Side-chain changes in a minibinder against SepF

The target was SepF, a bacterial cell division protein, here from Fusobacteriaceae. The site lay across several of its beta strands and the adjoining loops, and the binder was a three-helix protein of 65 residues.

Target sequence: MVADNNNVDIVFLKPSKFEDCVICAKYIKEDKIVNMNLSQLDDKDSRRVLDYVAGAIFITKADIVNVGNRIFCSVPVNKSFLNETDRESVRDYETEEEIIRG

Starting binder: SEAEERANLRAMRRLLRLYAFQRKHGLVKMSAEEIIRILARNFGMEPTPALVARAERIMEEFEAQ

In silico complex, binder last:
Amino acid sequence: MVADNNNVDIVFLKPSKFEDCVICAKYIKEDKIVNMNLSQLDDKDSRRVLDYVAGAIFITKADIVNVGNRIFCSVPVNKSFLNETDRESVRDYETEEEIIRG
Amino acid sequence: SEAEERANLRAMRRLLRLYAFQRKHGLVKMSAEEIIRILARNFGMEPTPALVARAERIMEEFEAQ
Repeated sequence: MVADNNNVDIVFLKPSKFEDCVICAKYIKEDKIVNMNLSQLDDKDSRRVLDYVAGAIFITKADIVNVGNRIFCSVPVNKSFLNETDRESVRDYETEEEIIRG
Repeated sequence: SEAEERANLRAMRRLLRLYAFQRKHGLVKMSAEEIIRILARNFGMEPTPALVARAERIMEEFEAQ
């Protein structure tokens, strides 16, 4: 039993079928940051999941961020930093080597 | 594949940046280690102590900005 789980602000979900969209929407409605890794779904079901959760995203006024590699992150309005820090001057340094080869 | 691995590393770095900023501003209360272990699992990577330490340093660097 995870007794301190109500301190979890970020949820990572990897839906394996369209019906898992209900779980995604639940956490979005709870104002958590929800990462949806859609890599196990084909393109059709990925679109269906995103369309289904669009309602929850709209109601909660969350932002949806395309992280890349089929990962989408829903950020609730009270935790949105991308609108303030997504200035054009903030660029990804992206270098795929830094995390692994450090 | 190597292309998939590079894409995974880029996505992981973007998520580390996102969460570092949120932690810096008190919007996320999870420890860096908790975040990093979950990210590694989602990307199919072993959360070795070296990976955790490297990713934690990256988050701290983003938090210092």

All structures and binding outcomes here were computed predictions, with no affinity measurements behind them. Each design was built from the current lead, initially the starting binder, and compared with it.

1. N8R and R17K changed binder helix 1, where N8 had hydrogen-bonded to target N69 and R17 had formed a salt bridge with target D92. Predicted binding was weaker. The complex could not be modelled reliably, and neither change could be blamed individually.

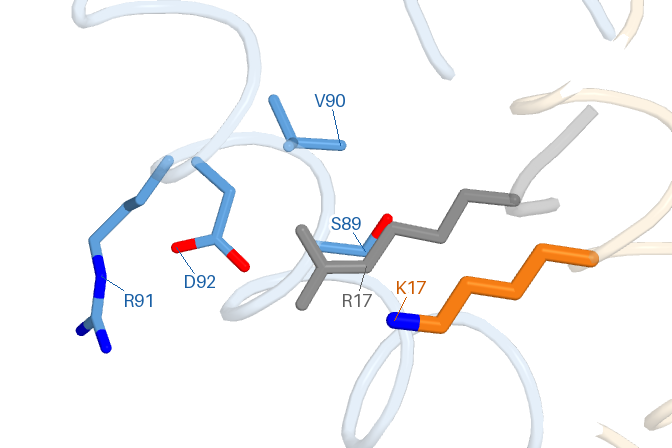
R17K near target S89, V90, R91 and D92, with the old side chain gray, the new one orange and target residues blue. In every panel, a dashed line is a polar contact in that particular model; some don't hold up in repeat predictions, and the text doesn't count them.

2. Y19F removed the hydroxyl from a helix 1 tyrosine that had rested on target I10 and hydrogen-bonded to N35. Predicted binding weakened. Losing that bond was a plausible cost, though there was no dependable structure to check.

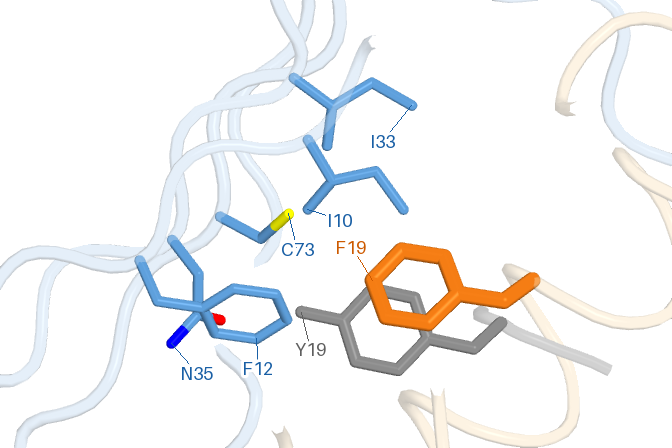
Y19F among target I10, F12, I33, N35 and C73.

3. M12W and R17Y put aromatic rings on helix 1, replacing a methionine with no stable target contact and the arginine paired with target D92. This design had weaker predicted binding. Its placement on the target was uncertain, leaving the cause unresolved.

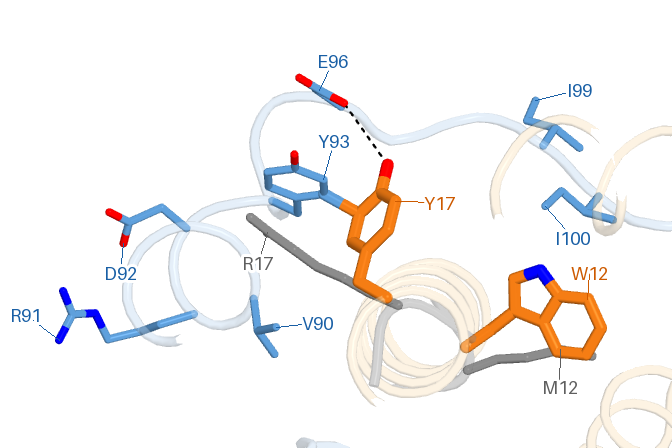
M12W and R17Y with target D92, Y93, E96, I99 and I100.

4. Y19R exchanged the tyrosine against target I10 and N35 for arginine. Predicted binding was far weaker. No reliable pose emerged, but a charged group probably suited this largely hydrophobic patch poorly.

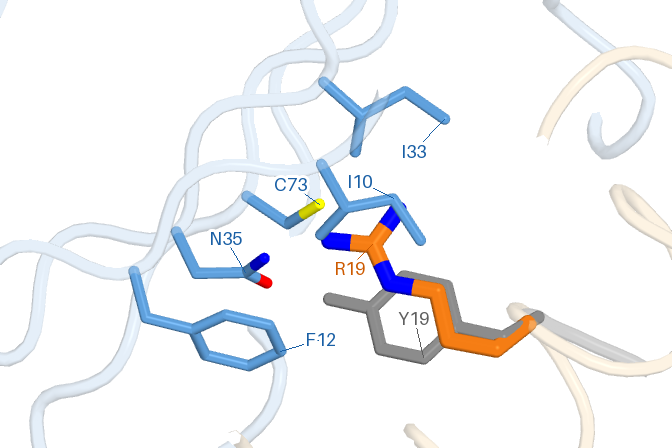
Y19R laid onto the earlier design's pose, near target I10, F12, I33, N35 and C73.

5. I38A trimmed a helix 2 isoleucine that had leaned on target F12. Predicted binding became far stronger, and this design became the current lead. Alanine still touched F12, while binder R17 gained contact with target Y93, binder Y19 reached target C73, and binder M30 made a backbone hydrogen bond to target D9. The smaller side chain likely let the whole binder settle more closely.

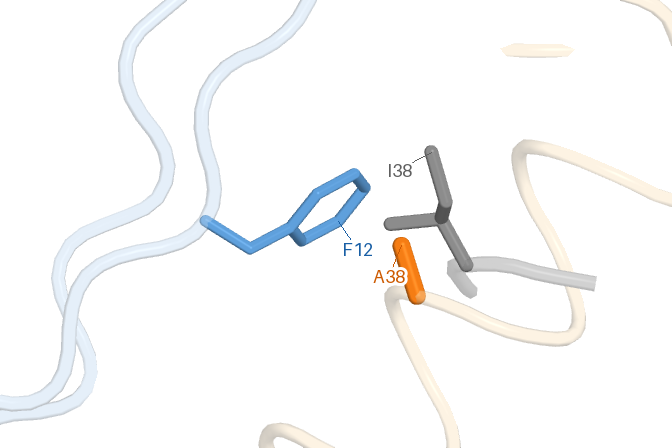
I38A beside target F12.

6. F43Y added a hydroxyl to the helix 2 ring lying against target I71. The result was far weaker predicted binding. Tyrosine still met I71, so the contacts did not explain the drop. Possibly the rigid ring held its hydroxyl where it had no room or partner.

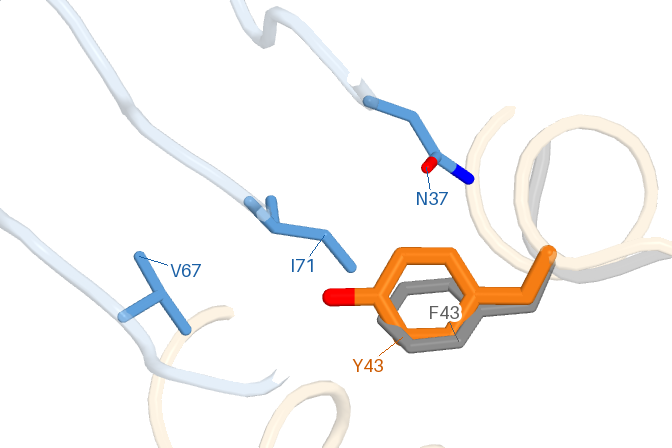
F43Y near target N37, V67 and I71, with the old binder laid onto the new pose.

7. R17K, alone this time, replaced the arginine now resting on target Y93. Predicted binding was about the same, and the change was not kept. Lysine touched and hydrogen-bonded to target S89 instead, perhaps trading one modest interaction for another.

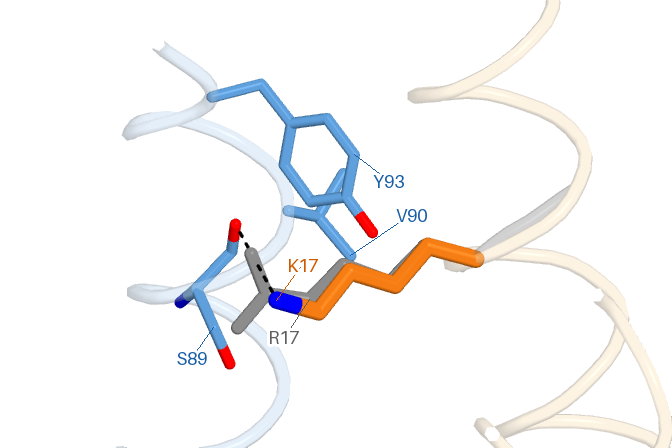
R17K near target S89, V90 and Y93, with the old binder laid onto the new pose.

8. Y19F and F21K altered helix 1 together. Y19 had touched target I10, F12 and C73 and hydrogen-bonded to N35, while F21 had lain against target F81 and V90. Predicted binding was stronger, and both changes entered the current lead. F19 kept the hydrophobic contacts without the hydrogen bond, K21 stayed on F81 and formed a salt bridge with target D86, and binder L15 gained contact with N35. Since Y19F alone had hurt in design 2, either the lysine supplied the gain or the hydroxyl mattered less in this background; the pairing left that open.

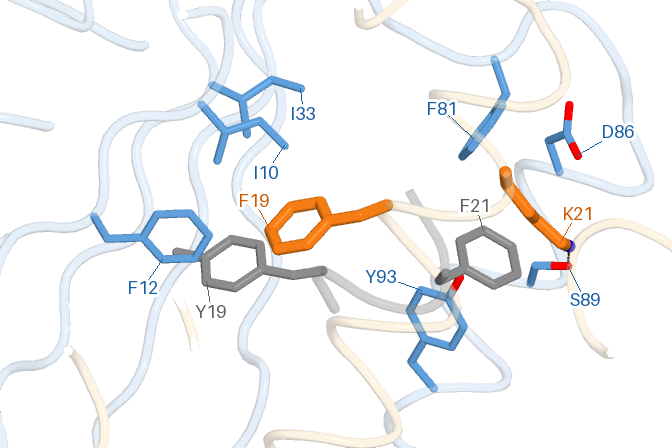
Y19F and F21K with target I10, F12, I33, F81 and D86.

9. M30E changed the loop after helix 1, where methionine had touched target V8, D9 and I10 and made a backbone hydrogen bond to D9. Predicted binding strengthened, making this the current lead. Glutamate stayed against V8 and D9 and hydrogen-bonded to the backbone of D9 and I10. Binder L27 also gained a backbone hydrogen bond to target K79, and binder K29 met target N7 and V8. Better anchoring of the loop apparently outweighed placing a negative charge near D9.

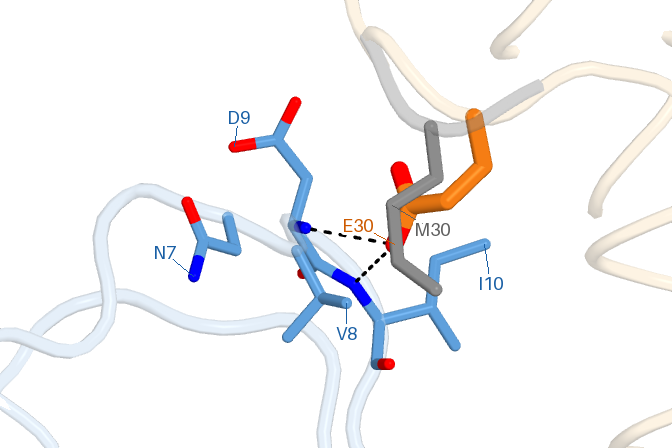
M30E alongside target N7, V8, D9 and I10.

10. Q22H and K29N were made together. In helix 1, Q22 had touched target I33 and hydrogen-bonded to the backbone of K79. In the loop, K29 had touched target N7 and V8 and held D9 through a salt bridge and a backbone hydrogen bond, close to the like charge of target K32. Predicted binding hardly moved, and neither change was retained. Histidine preserved the glutamine's contacts and added target F81, while asparagine hydrogen-bonded to D9 and kept the backbone bond. Gains and losses may have cancelled.

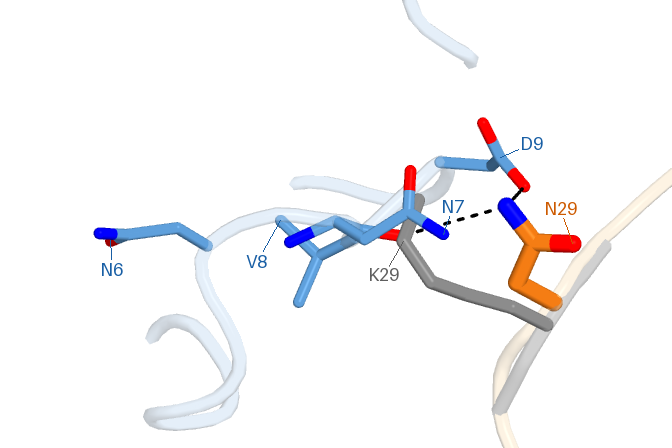
K29N alongside target N6, N7, V8 and D9.

11. F43E put an acid in place of the ring against target I71. Predicted binding stayed similar, so the current lead kept phenylalanine. Glutamate also touched I71, and binder N42 traded a hydrogen bond with target N37 for one with N35. The ring was evidently dispensable, and a flexible chain could perhaps steer its polar tip clear in a way tyrosine could not.

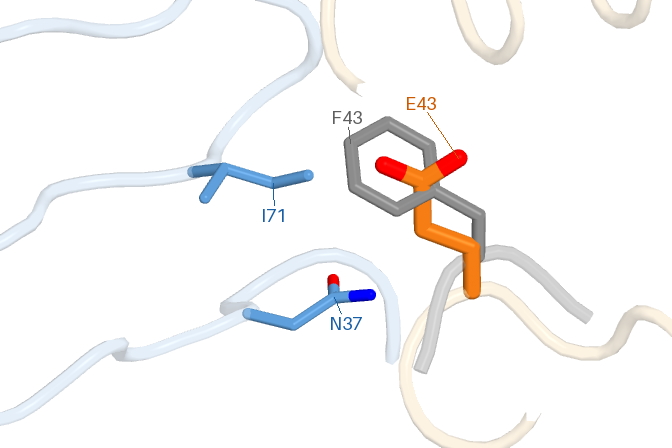
F43E near target N37 and I71.

12. K21M and E30M replaced a lysine that by now had no persistent target contact and the glutamate bonded to the backbone of target D9 and I10. Predicted binding came out weaker. M21 touched target F81 and D86, and M30 recovered its earlier contacts, but binder K29 lost its packing on target N7 and V8 and its salt bridge to D9. Given design 9, undoing the glutamate was the likelier cause, although K21M was not tested alone.

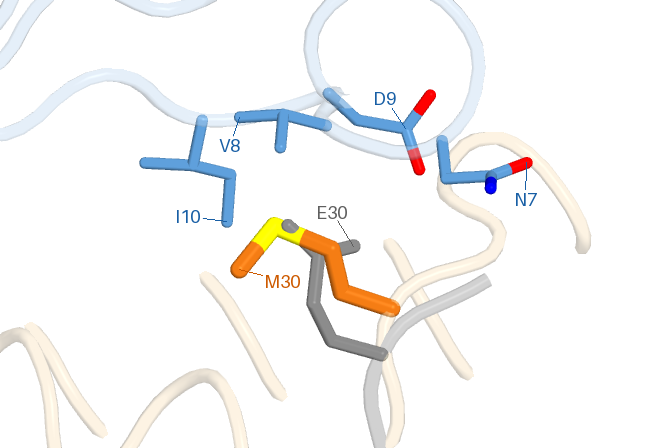
E30M alongside target N7, V8, D9 and I10.

13. R17K was applied to the current lead, in which the arginine had no steady partner. Predicted binding was essentially unchanged, and arginine stayed. Lysine reached target Y93, a contact that seemed to add little.

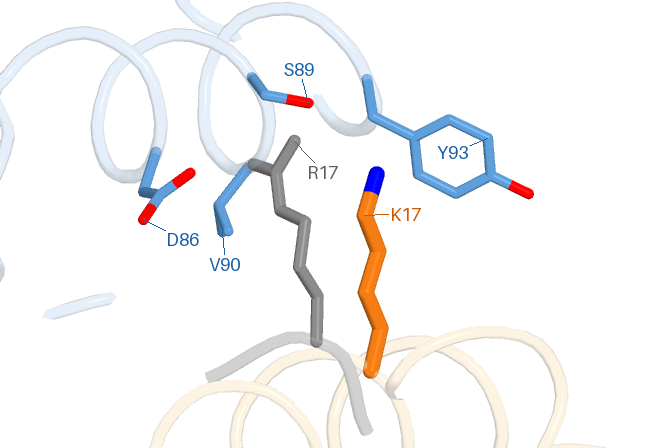
R17K near target D86, S89, V90 and Y93.

14. L9V and R13M changed two helix 1 residues that had no consistent target contact in the current lead. The pair gave weaker predicted binding. M13 settled on target I99, which V9 only grazed. Despite some new loop contacts, binder L15 left target N35, binder F19 left target C73, and binder L27 lost its backbone bond to target K79. The binder may have shifted on the strands, through either change or both.

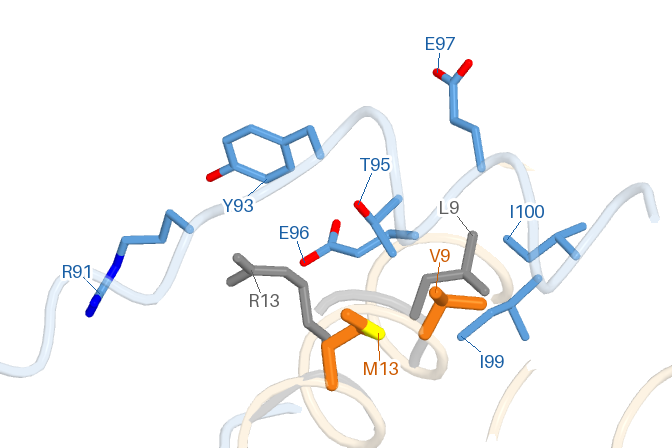
L9V and R13M with target Y93, E96, E97, I99 and I100.

15. A38F placed a large ring where alanine had met target F12. Predicted binding turned far weaker. Phenylalanine still touched F12, and contacts along the binder's loop were rearranged. With isoleucine also inferior to alanine here, bulk probably propped helix 2 away from its best fit.

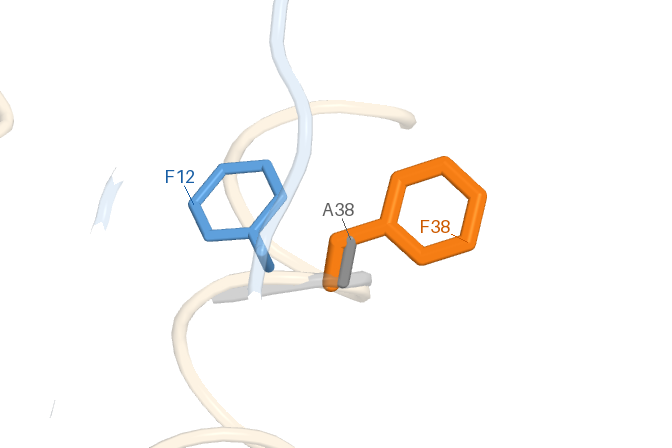
A38F beside target F12.

16. R14N shortened a helix 1 residue that had packed against target V67 and hydrogen-bonded to its backbone. There was little difference in predicted binding, and the change was left out. Asparagine kept the hydrogen bond without the packing, while binder R17 gained contact with target Y93. Arginine's length and charge appeared unnecessary.

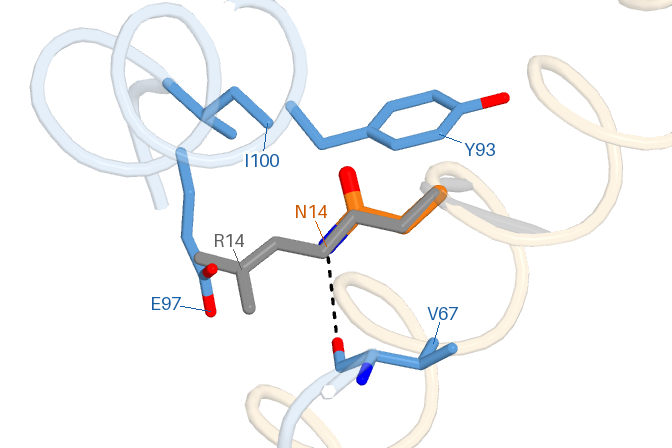
R14N near target V67, Y93, E97 and I100, with the old binder laid onto the new pose.

17. A50Q lengthened a helix 3 residue with no regular target contact. Predicted binding held level, and alanine remained. Glutamine found no lasting partner either, as expected for a position outside the interface.

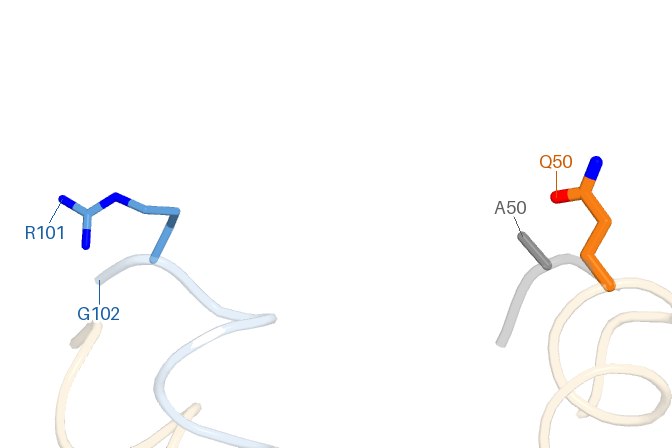
A50Q with target R101 and G102.

18. A11S added a hydroxyl to a helix 1 alanine that had only brushed target V67, G68, N69 and I71. Predicted binding was comparable, so the current lead stood. Serine touched V67 and hydrogen-bonded to the backbone of V67 and G68, and binder N42 gained a bond to target N35. The new bonds may only have repaid the cost of stripping water from those polar groups.

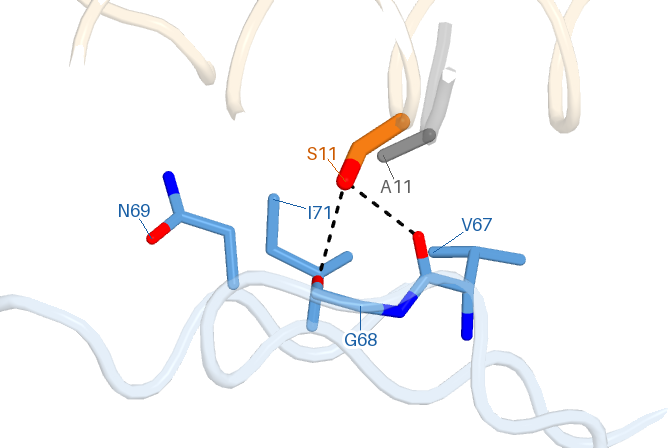
A11S near target V67, G68, N69 and I71.

19. R14V made a hydrophobic substitution for the arginine that had lain on target V67 and bonded to its backbone. Predicted binding remained about the same, and the change was not adopted. Valine kept the packing without the hydrogen bond, the reverse of design 16, suggesting that neither interaction was individually essential.

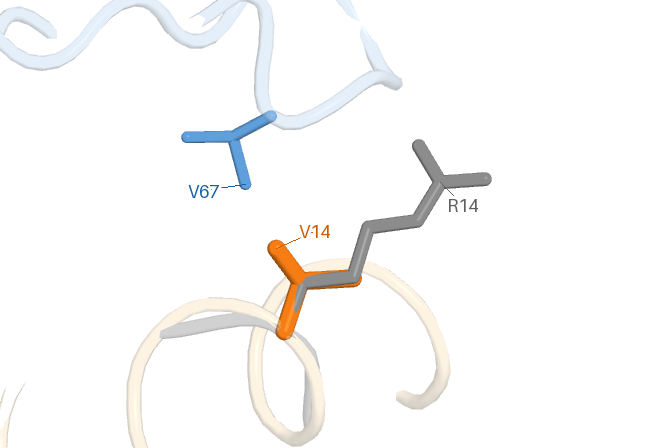
R14V beside target V67, with the old binder laid onto the new pose.

The best overall was design 9, which carried Y19F, F21K, M30E and I38A. Its interface was modelled with confidence, and its predicted binding was far stronger than that of the starting binder.

Final binder: SEAEERANLRAMRRLLRLFAKQRKHGLVKESAEEIIRALARNFGMEPTPALVARAERIMEEFEAQ

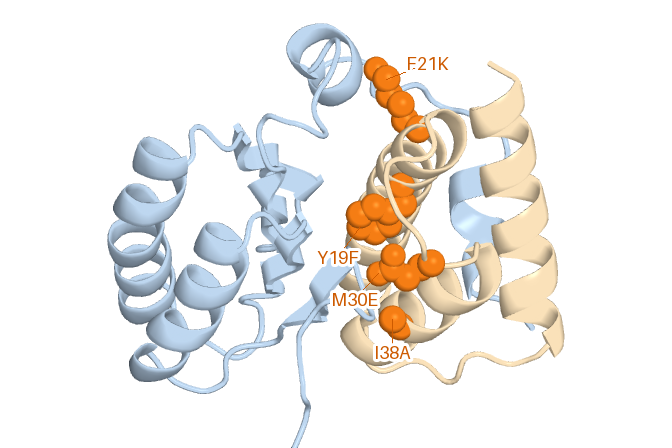
The final complex, with the target pale blue, the binder pale orange and the side chains that differ from the start as orange spheres.

Against this target, the predictions favored close hydrophobic packing across the strands. Binder F19 covered target I10, F12 and C73, supported by binder L15, L18, I35 and L39. The clearest preference was for a small side chain at binder position 38, facing target F12. Around that core, the favored binder had glutamate at 30 bonding to the backbone of target D9 and I10, with further hydrogen bonds from binder N8, Q22, L27, K29 and N42.

The predictions disfavored bulk at binder position 38, arginine in place of the aromatic ring at 19, and tyrosine at 43, where phenylalanine and glutamate both served. Positions 11, 14 and 50 tolerated the changes tried, as 17 did lysine. Extra contacts with the target's C-terminal stretch brought no dependable gain in predicted binding, whereas a snug fit over target F12 and a well-anchored binder loop were favored.